User: What does a binder do with a site that mixes greasy side chains, acidic helix residues and exposed strand backbone? The target is the UPF0145 protein DI628_01160 from Pseudomonadota, and the binder is a nanobody.

Target sequence: MLMITTNSVEGYRIRKYGPLVASEVVMGTNLFRDFFAKVRDVVGGRSGAFQEALKDARELVLQEMQEQAVAEGCNAVIGIDLDYGEISGGDKTMLLVAAQGTAVFIEPM

Starting nanobody: QVQLVESGGGLVQAGGSLRLSCAASGNISIYYKMGWYRQTPGSQRELVATILIDRRIGAGNTNYVDSVKGRFTISGDNAKNTVYLQMSSLKPEDTAVYYCNLENLIYFPGEDYNYWGQGTQVTVSS

Structure prediction before any mutation:
């Protein structure tokens, strides 16, 4: 499925506007240091391991949004915005990866 | 949801060995921690050993409680989502119910991320 940040697809028209689709995942910050400090030392790629984990979180979010769009009879998601944030509560902090977009049905002009 | 199935417990004489297994199934994150905890009646559940797992590259770093260092070894089988605890030089104080634990690094909000097995009894006779 086409998942893009722009509000339109060149050469296509929007036949149907579906709803807002959105998803979020949490990365537990307690395990974060355990994984990325040690994985970095073993594999030798310090920023690469963290970037891969963010990529995996992002892919989960986008896959969930795609499933929402399919359930609404749509074939694309446009206007996608990705957000990364910290959630703090009690003595714990967590990293949030979130996205939202508009489900649409597009067809060639 | 994650299910954990433990096996390998039993009765063994002091100085002997056992191998515990824990097979995980369900919605397991690409990055997760597995481990073994143990508990005796009237006491809190105690950490025994943990292992970090990246499903793409395999088992990573391990950690042990001081009382089992040099005697117990935790390992993972990346292909089977299974971890093992090889217990050697067993002592009567190792007698406990051993629980498998899995903690996902990445999860959807409101979903459980911390899972426990049913427990398996290890009894070390003097």
């Amino acid at each position: 499925m086409l998942m893009i940040t722009t509000n339109s697809v060149e050469g296509y028209r929007i036949r149907k506007y579906g709803p807002l689709v959105a998803s979020e995942v949490v990365m537990g910050t307690n395990l974060f240091r355990d994984f990325f400090a040690k994985v970095r030392d073993v594999v030798g790629g310090r920023s690469g391991a963290f970037q891969e984990a963010l990529k995996d979180a992002r892919e989960l979010v986008l896959q969930e949004m795609q499933e929402q769009a399919v359930a609404e009879g749509c074939n694309a998601v446009i206007g996608i915005d990705l957000d990364y944030g910290e959630i703090s509560g009690g003595d714990k902090t967590m990293l949030l990866v979130a996205a939202q977009g508009t489900a649409v049905f597009i067809e060639p002009m | 949801q994650v299910q954990l199935v433990e096996s390998g417990g039993g009765l063994v004489q002091a100085g002997g060995s056992l191998r515990l297994s824990c097979a995980a199934s369900g919605n397991i994150s690409i990055y997760y921690k597995m481990g073994w905890y143990r508990q005796t009646p009237g006491s809190q559940r105690e950490l025994v050993a943990t292992i970090l797992i990246d499903r793409r590259i395999g088992a990573g770093n391990t950690n042990y409680v001081d009382s089992v260092k040099g005697r117990f070894t935790i390992s993972g089988d990346n292909a089977k989502n299974t971890v093992y605890l090889q217990m050697s030089s067993l002592k009567p104080e190792d007698t406990a119910v051993y629980y498998c634990n899995l903690e996902n690094l990445i999860y959807f909000p409101g979903e459980d991320y911390n899972y426990w097995g049913q427990g398996t009894q290890v009894t070390v006779s003097s």

Advisor: It has to bury nonpolar surface while finding partners for the charges and backbone groups it covers. All structures and binding outcomes here are computed predictions, not measurements. Numbering is sequential along each chain, without an antibody scheme. Mutations are always in the nanobody, and each trial is compared with the incumbent, the best design so far.

User: The first trial is I30L+Y31F, in CDR1. Ile30 rests on the target's Asp56, while Tyr31 hydrogen-bonds to that aspartate and packs on Phe35 and Ala53. What happens?

Advisor: The variant is expected to be a weaker binder, so the start remains the incumbent. Leu30 keeps its contact, but Phe31 lies against the target's Leu31 and Phe35 without the hydrogen bond. Losing a polar partner for the acidic helix may be the cost.

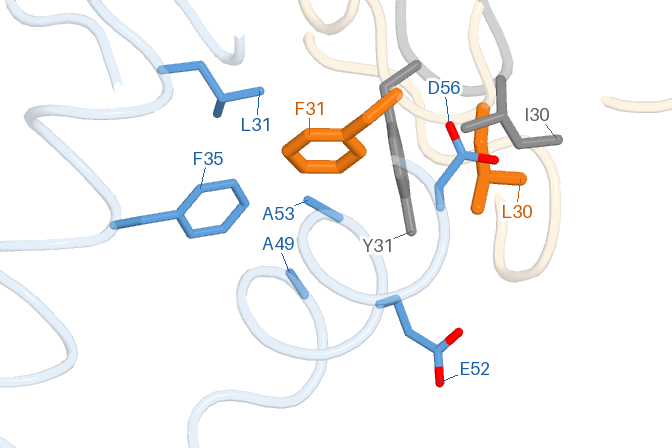
Y31F and I30L near target Leu31, Phe35 and Asp56, with old side chains gray, new ones orange and target residues blue. Throughout, dashed lines are the polar contacts of just the one model drawn; the discussion ignores those that don't recur across predictions.

User: What about Y31K+Y32H? Tyr31 has those same contacts, and Tyr32 only grazes the target's Phe35.

Advisor: This is expected to be a stronger binder and becomes the incumbent. Lys31 still packs on the target's Phe35 and Ala53 and forms a salt bridge with Glu52, while His32 stays peripheral. Lysine's greasy stem and charged tip plausibly suit this mixed surface, though neither mutation is tested alone.

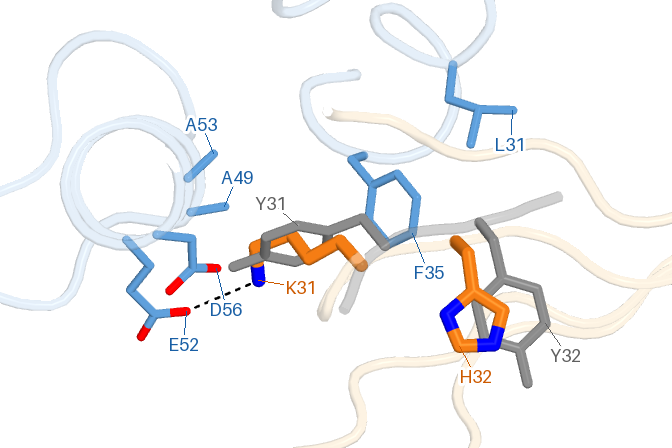
Y31K and Y32H beside target Phe35, Glu52 and Ala53.

User: And H32Y+Y107P? His32 hardly reaches the target. Tyr107, in CDR3, pairs its backbone with the target's Val26 and packs on Val26 and Gly28.

Advisor: A much weaker binder is expected, with no reliable docking arrangement. Tyr32 was tolerated at the start, so suspicion falls on proline, which lacks the amide hydrogen used in strand pairing.

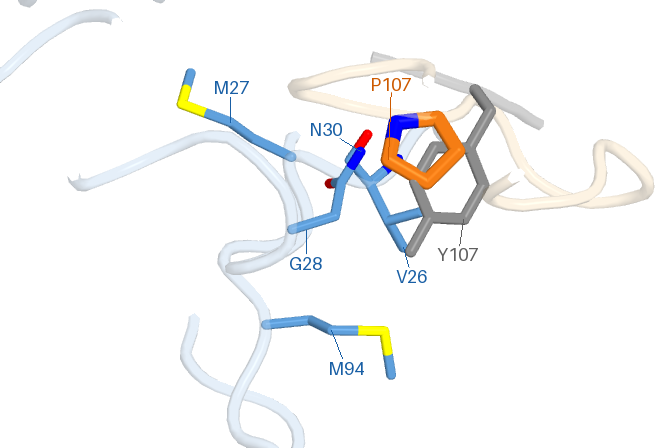
Y107P laid onto the earlier design's pose, near target Val26, Met27 and Gly28.

User: How does L105T+Y107N fare? Tyr107 lies along that strand, and Leu105 packs on the target's Met27, Leu31 and Phe36, with a backbone hydrogen bond to Gly28.

Advisor: It is expected to be a weaker binder. Both backbone bonds survive, but Thr105 trades the target's Met27 and Phe36 for Phe35, and Asn107 loses the tyrosine's packing. Smaller, polar side chains probably cover the strand less well.

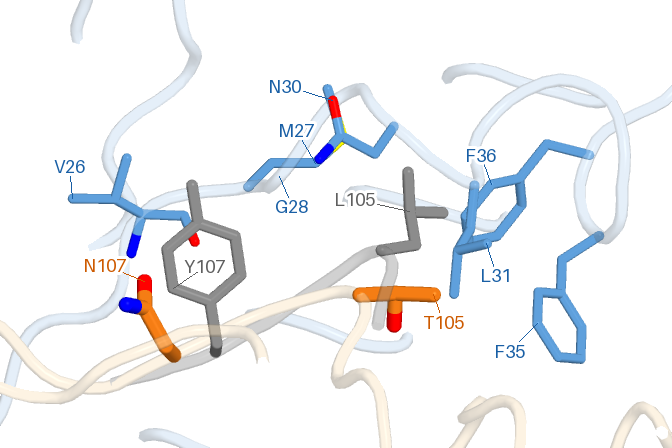
L105T and Y107N near target Val26, Met27, Gly28 and Leu31.

User: Take L105K+F108L. Leu105 sits in that nonpolar patch, and Phe108 packs on the target's Val25 and Leu60.

Advisor: The prediction is a far weaker binder, without a trustworthy pose. Burying lysine's charge among hydrophobic residues is a likely cause, though shrinking Phe108 could contribute.

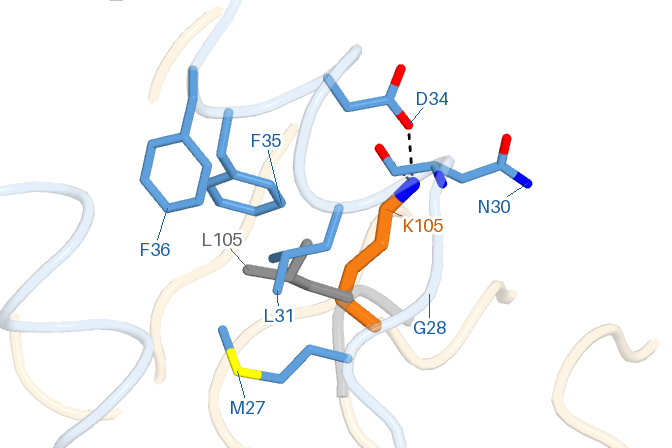
L105K near target Met27, Leu31 and Phe36.

User: Next is L52G+P109V. Leu52, in CDR2, packs on the target's Asp34 and Phe35, and Pro109, in CDR3, on Glu24.

Advisor: The pair is expected to give a stronger binder, and both mutations carry forward. Val109 adds a backbone hydrogen bond to the target's Glu24 and packs on Val25 too, apparently extending the strand pairing as proline cannot. Gly52 makes little contact, but may leave room for the target's Phe35, which now meets the nanobody's Lys33 and Thr50.

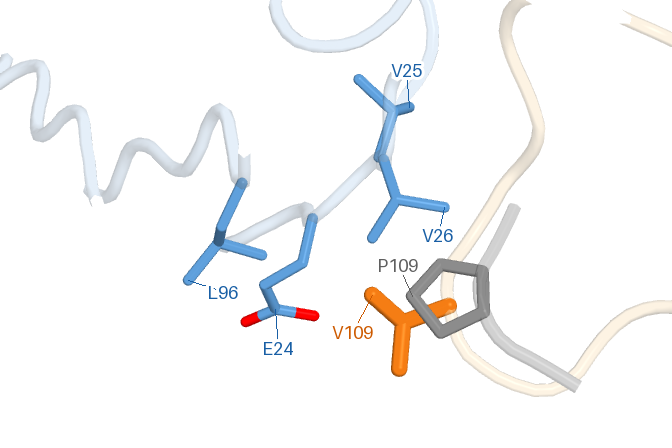
P109V along target Glu24, Val25 and Val26.

User: What of I30F+T50A? Ile30 now only brushes the target's Asp56, and Thr50, in CDR2, packs on Phe35.

Advisor: Expect a stronger binder, which becomes the incumbent. Phe30 remains marginal. Ala50 keeps the contact with the target's Phe35, the nanobody's Asn63 joins it, and Lys31 reaches the target's Ala49. A smaller residue at 50 may let the ring settle in, though the credit cannot be divided.

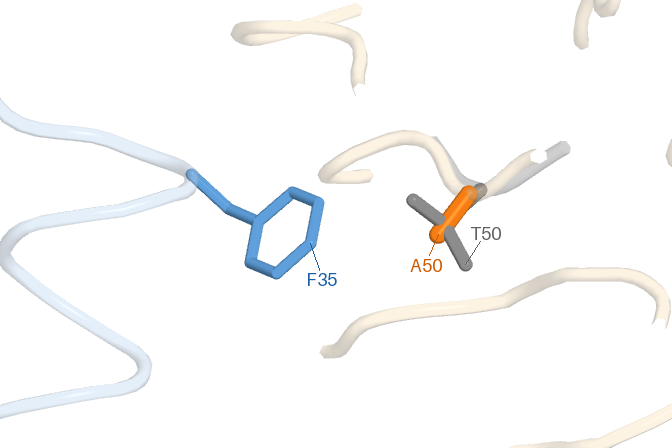
T50A beside target Phe35.

User: Then A50T+V109P? Ala50 touches the target's Phe35, while Val109 pairs with Glu24 and packs on Val25.

Advisor: This one is expected to be a much weaker binder, and no dependable pose emerges. Proline would remove a backbone bond and threonine might crowd the target's Phe35. Both appear in earlier docked designs, however, so the size of the drop is unexplained.

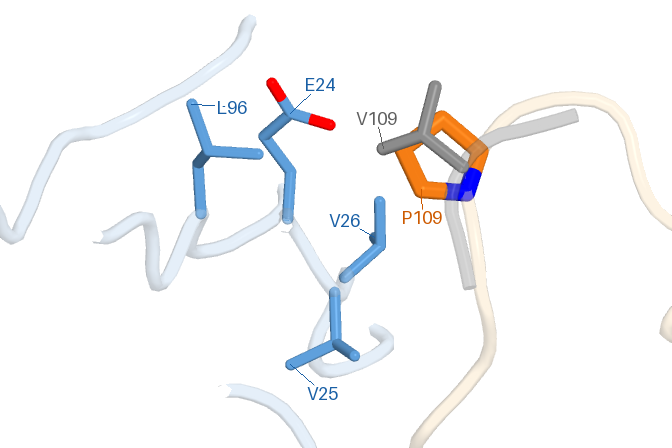
V109P near target Glu24, Val25 and Val26.

User: Consider I51Y+L105K. Ile51, in CDR2, scarcely meets the target's Phe35. Leu105 now packs on Met27, Leu31 and Phe32 and still bonds to Gly28.

Advisor: A far weaker binder is predicted, with no convincing placement. Both trials containing Lys105 end this way, suggesting the patch rejects charge, although Tyr51 could also disturb the nanobody's fold.

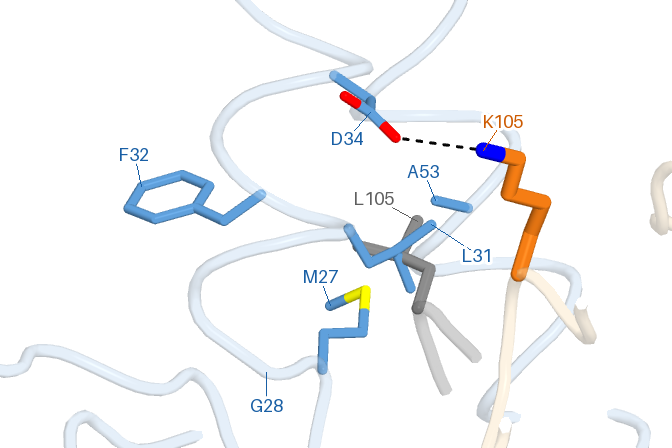
L105K near target Met27, Leu31 and Phe32.

User: How about F30Y+V109D? Phe30 skims the target's Asp56, and Val109 lies against Glu24 and Val25.

Advisor: The result is expected to be a weaker binder. Tyr30 remains marginal. Asp109 keeps the backbone bond but swaps the target's Val25 for Val26, and its negative charge probably sits poorly beside Glu24.

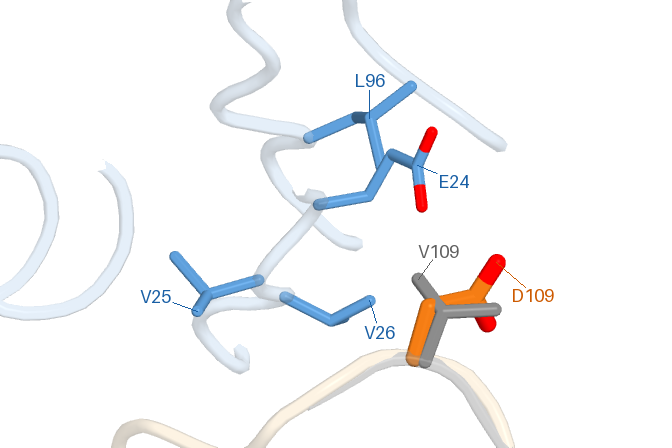
V109D along target Glu24, Val25 and Val26.

User: And F108R+V109P? Phe108 packs on the target's Val25, Leu60 and Glu64, and Val109 pairs with Glu24.

Advisor: Together they are expected to make a weaker binder. Arg108 forms a salt bridge with the target's Glu64 but gives up the ring's packing, and Pro109 loses the backbone bond. The new charge pair seemingly cannot repay both losses.

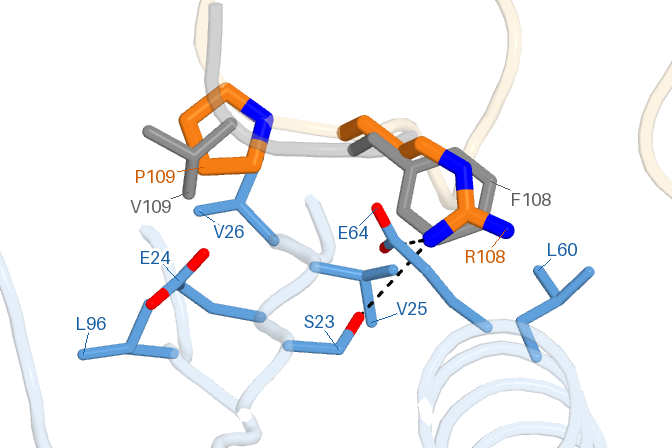
F108R and V109P near target Glu24, Val25, Leu60 and Glu64.

User: What does K31I+V109P do? Lys31 packs on the target's Phe36 and Ala49 and bridges to Glu52, while Val109 holds the strand at Glu24.

Advisor: It is expected to yield a much weaker binder. Ile31 packs on the target's Phe32, Phe36 and Ala53, but the salt bridge goes, as does the backbone bond at 109. The nanobody's Asn61 also loses hydrogen bonds to the target's Asp34 and Ala37 backbone. Nonpolar contact appears a poor substitute for these polar links.

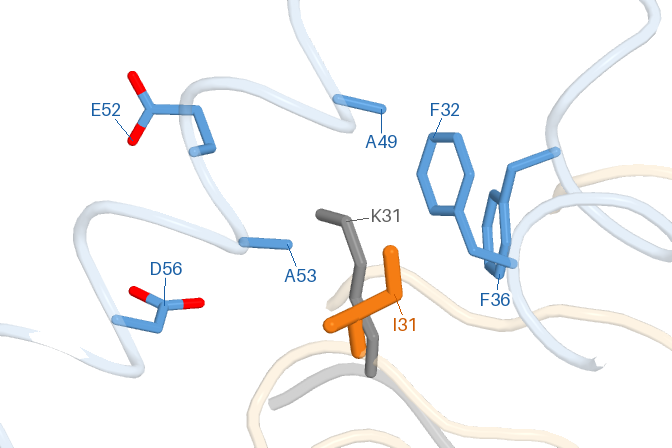
K31I near target Phe32, Phe36, Glu52 and Ala53.

User: Now A50T+R56K. Ala50 sits against the target's Phe35, and Arg56, in CDR2, forms salt bridges with its Glu52 and Asp56.

Advisor: The expectation is a far weaker binder. Lys56 retains the charge but neither bridge, perhaps because it lacks arginine's reach and broad, forked tip. Thr50 still touches the target's Phe35, but the nanobody's Asn63 no longer does, so both mutations may matter.

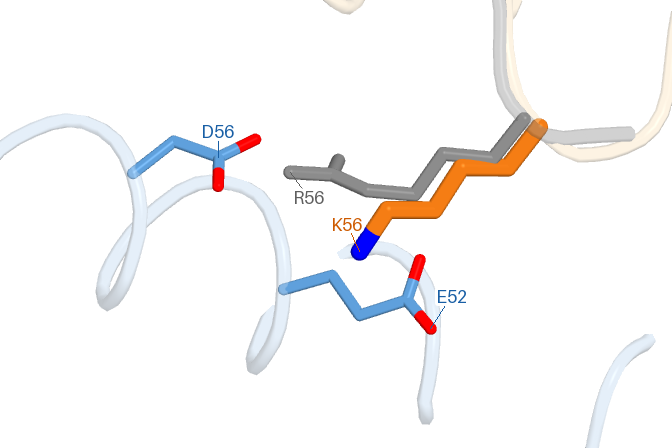
R56K beside target Glu52 and Asp56.

User: What follows from L105Y+F108W? Leu105 contacts the target's Met27, Leu31 and Phe32, and Phe108 contacts Val25, Leu60 and Glu64.

Advisor: A much weaker binder is expected. Trp108 keeps the same partners, but Tyr105 loses the target's Met27, and the bridge from the nanobody's Lys31 to Glu52 disappears. The extra bulk may shift the whole nanobody.

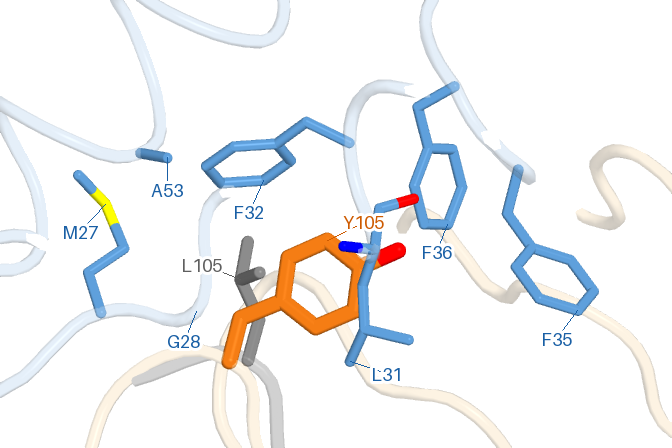
L105Y near target Met27, Leu31 and Phe32.

User: And Y107V+F108H? Tyr107 pairs with and packs on the target's Val26, while Phe108 spans Val25, Leu60 and Glu64.

Advisor: This variant is expected to be a weaker binder. Val107 keeps only the backbone bond. His108 hydrogen-bonds to the target's Glu64 but loses Leu60. Reduced nonpolar coverage probably outweighs the added bond.

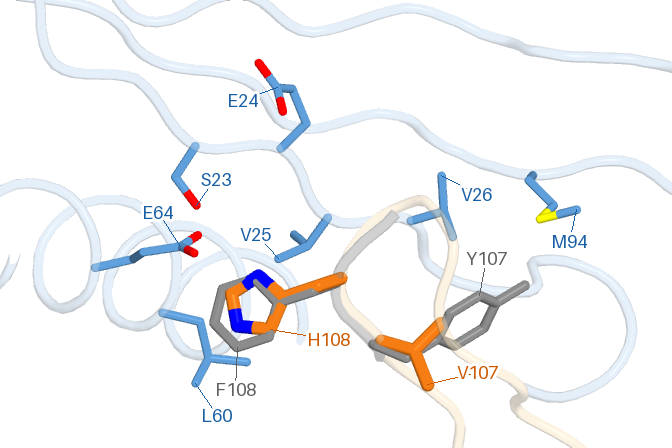
Y107V and F108H near target Val25, Val26, Leu60 and Glu64.

User: Take K31I+Y107E. Lys31 bridges to the target's Glu52 and touches Phe36 and Ala49, and Tyr107 lies on Val26.

Advisor: That is predicted to be a far weaker binder. Ile31 touches only the target's Phe36, and Glu107 keeps the backbone bond without the packing. As in the other Ile31 variant, the salt bridge and two hydrogen bonds from the nanobody's Asn61 vanish, hinting that position 31 helps seat this side of the interface.

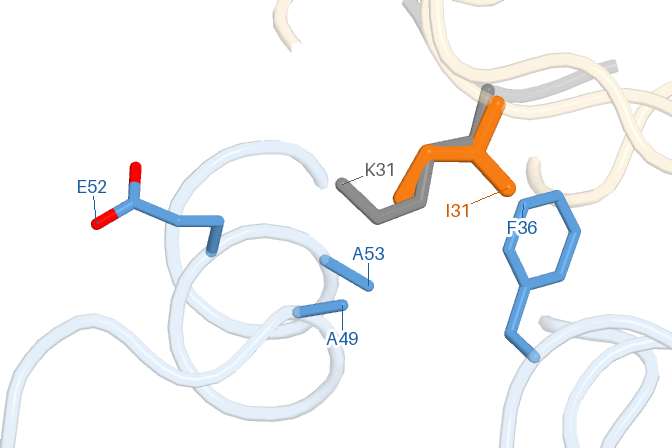
K31I near target Phe36, Ala49 and Glu52.

User: How does K31Y+V109P compare? Lys31 again starts out bridged to the target's Glu52, and Val109 paired with Glu24.

Advisor: It is expected to be a weaker binder than the incumbent. Tyr31 hydrogen-bonds to the target's Glu52 and the Ala49 backbone, while Pro109 only packs on Glu24. The drop is smaller than with K31I+V109P, which suggests position 31 benefits from a polar partner for the glutamate.

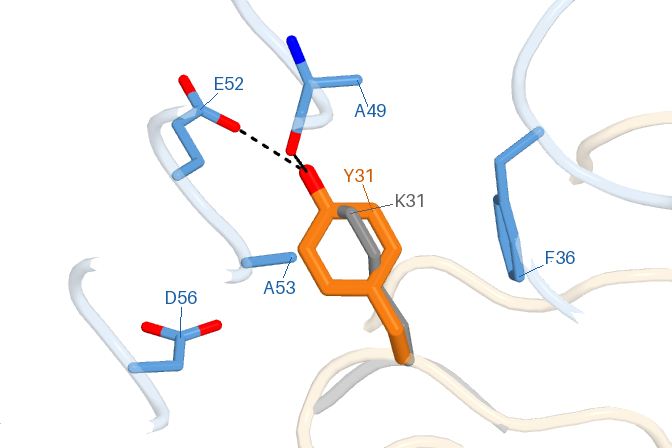
K31Y near target Phe36, Ala49, Glu52 and Ala53.

User: What about L105Y+F108Y? Leu105 occupies the patch by the target's Met27, Leu31 and Phe32, and Phe108 rests on Val25, Leu60 and Glu64.

Advisor: The pair is expected to produce a much weaker binder. Yet Tyr105 adds packing on the target's Gly28 and Ala53, and Tyr108 gains a hydrogen bond to the Leu60 backbone. The contacts do not explain this, though both Tyr105 variants fare poorly, so crowding is possible.

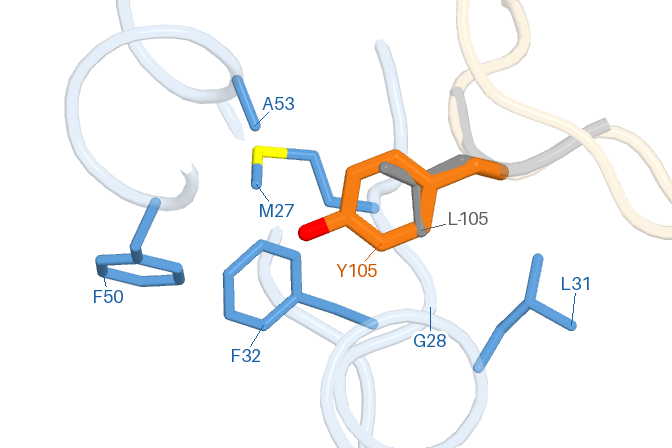
L105Y near target Met27, Gly28, Leu31, Phe32 and Ala53.

User: And A50R+I53M? Ala50 packs on the target's Phe35, and Ile53, in CDR2, lightly brushes Phe36.

Advisor: Expect a far weaker binder, with no credible pose. A long, charged arginine probably takes the space the target's Phe35 needs, though Met53 cannot be cleared.

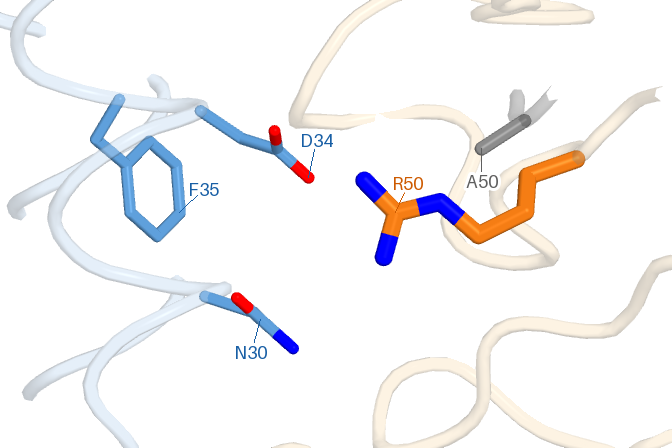
A50R near target Asn30, Asp34 and Phe35.

User: Which design is best overall, and what does this target want?

Advisor: The incumbent from the seventh trial, carrying I30F+Y31K+Y32H+T50A+L52G+P109V. It is expected to be a much stronger binder than the start, and its interface is modelled with confidence.

Final nanobody: QVQLVESGGGLVQAGGSLRLSCAASGNISFKHKMGWYRQTPGSQRELVAAIGIDRRIGAGNTNYVDSVKGRFTISGDNAKNTVYLQMSSLKPEDTAVYYCNLENLIYFVGEDYNYWGQGTQVTVSS

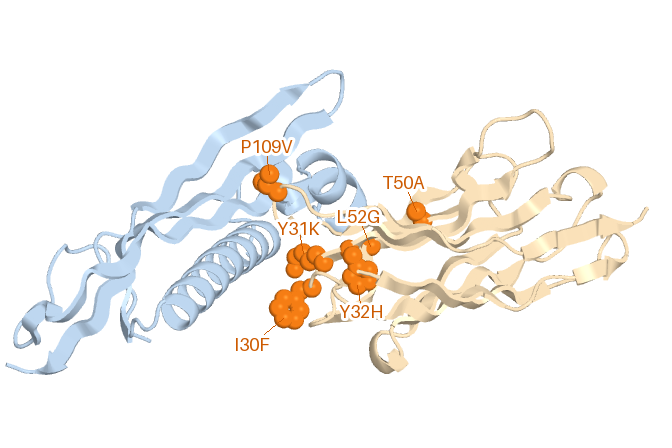
The whole final complex, with the target pale blue, the binder pale orange and side chains that differ from the start as orange spheres.

The predictions favor a CDR3 that runs along the target's strand, with nanobody positions 105, 107 and 109 making backbone bonds to Gly28, Val26 and Glu24. They favor nonpolar cover there: leucine at 105, aromatic rings at 107 and 108, and valine at 109. The nanobody's Ile106, never varied, packs between strand and helix.

At the target's acidic Glu52 and Asp56, they favor the nanobody's Lys31 and Arg56. Around the target's Phe35, they favor small residues at nanobody positions 50 and 52, with framework Asn61 bonding to the nearby target backbone. Positions 30 and 32 make little contact.

They disfavor proline in the paired strand, lysine or tyrosine at 105, acid at 107 or 109, bulk at 50, a purely nonpolar residue at 31, and trading the packing at 108 for a polar contact. Since every trial changes two residues, these preferences are inferences from the overall pattern.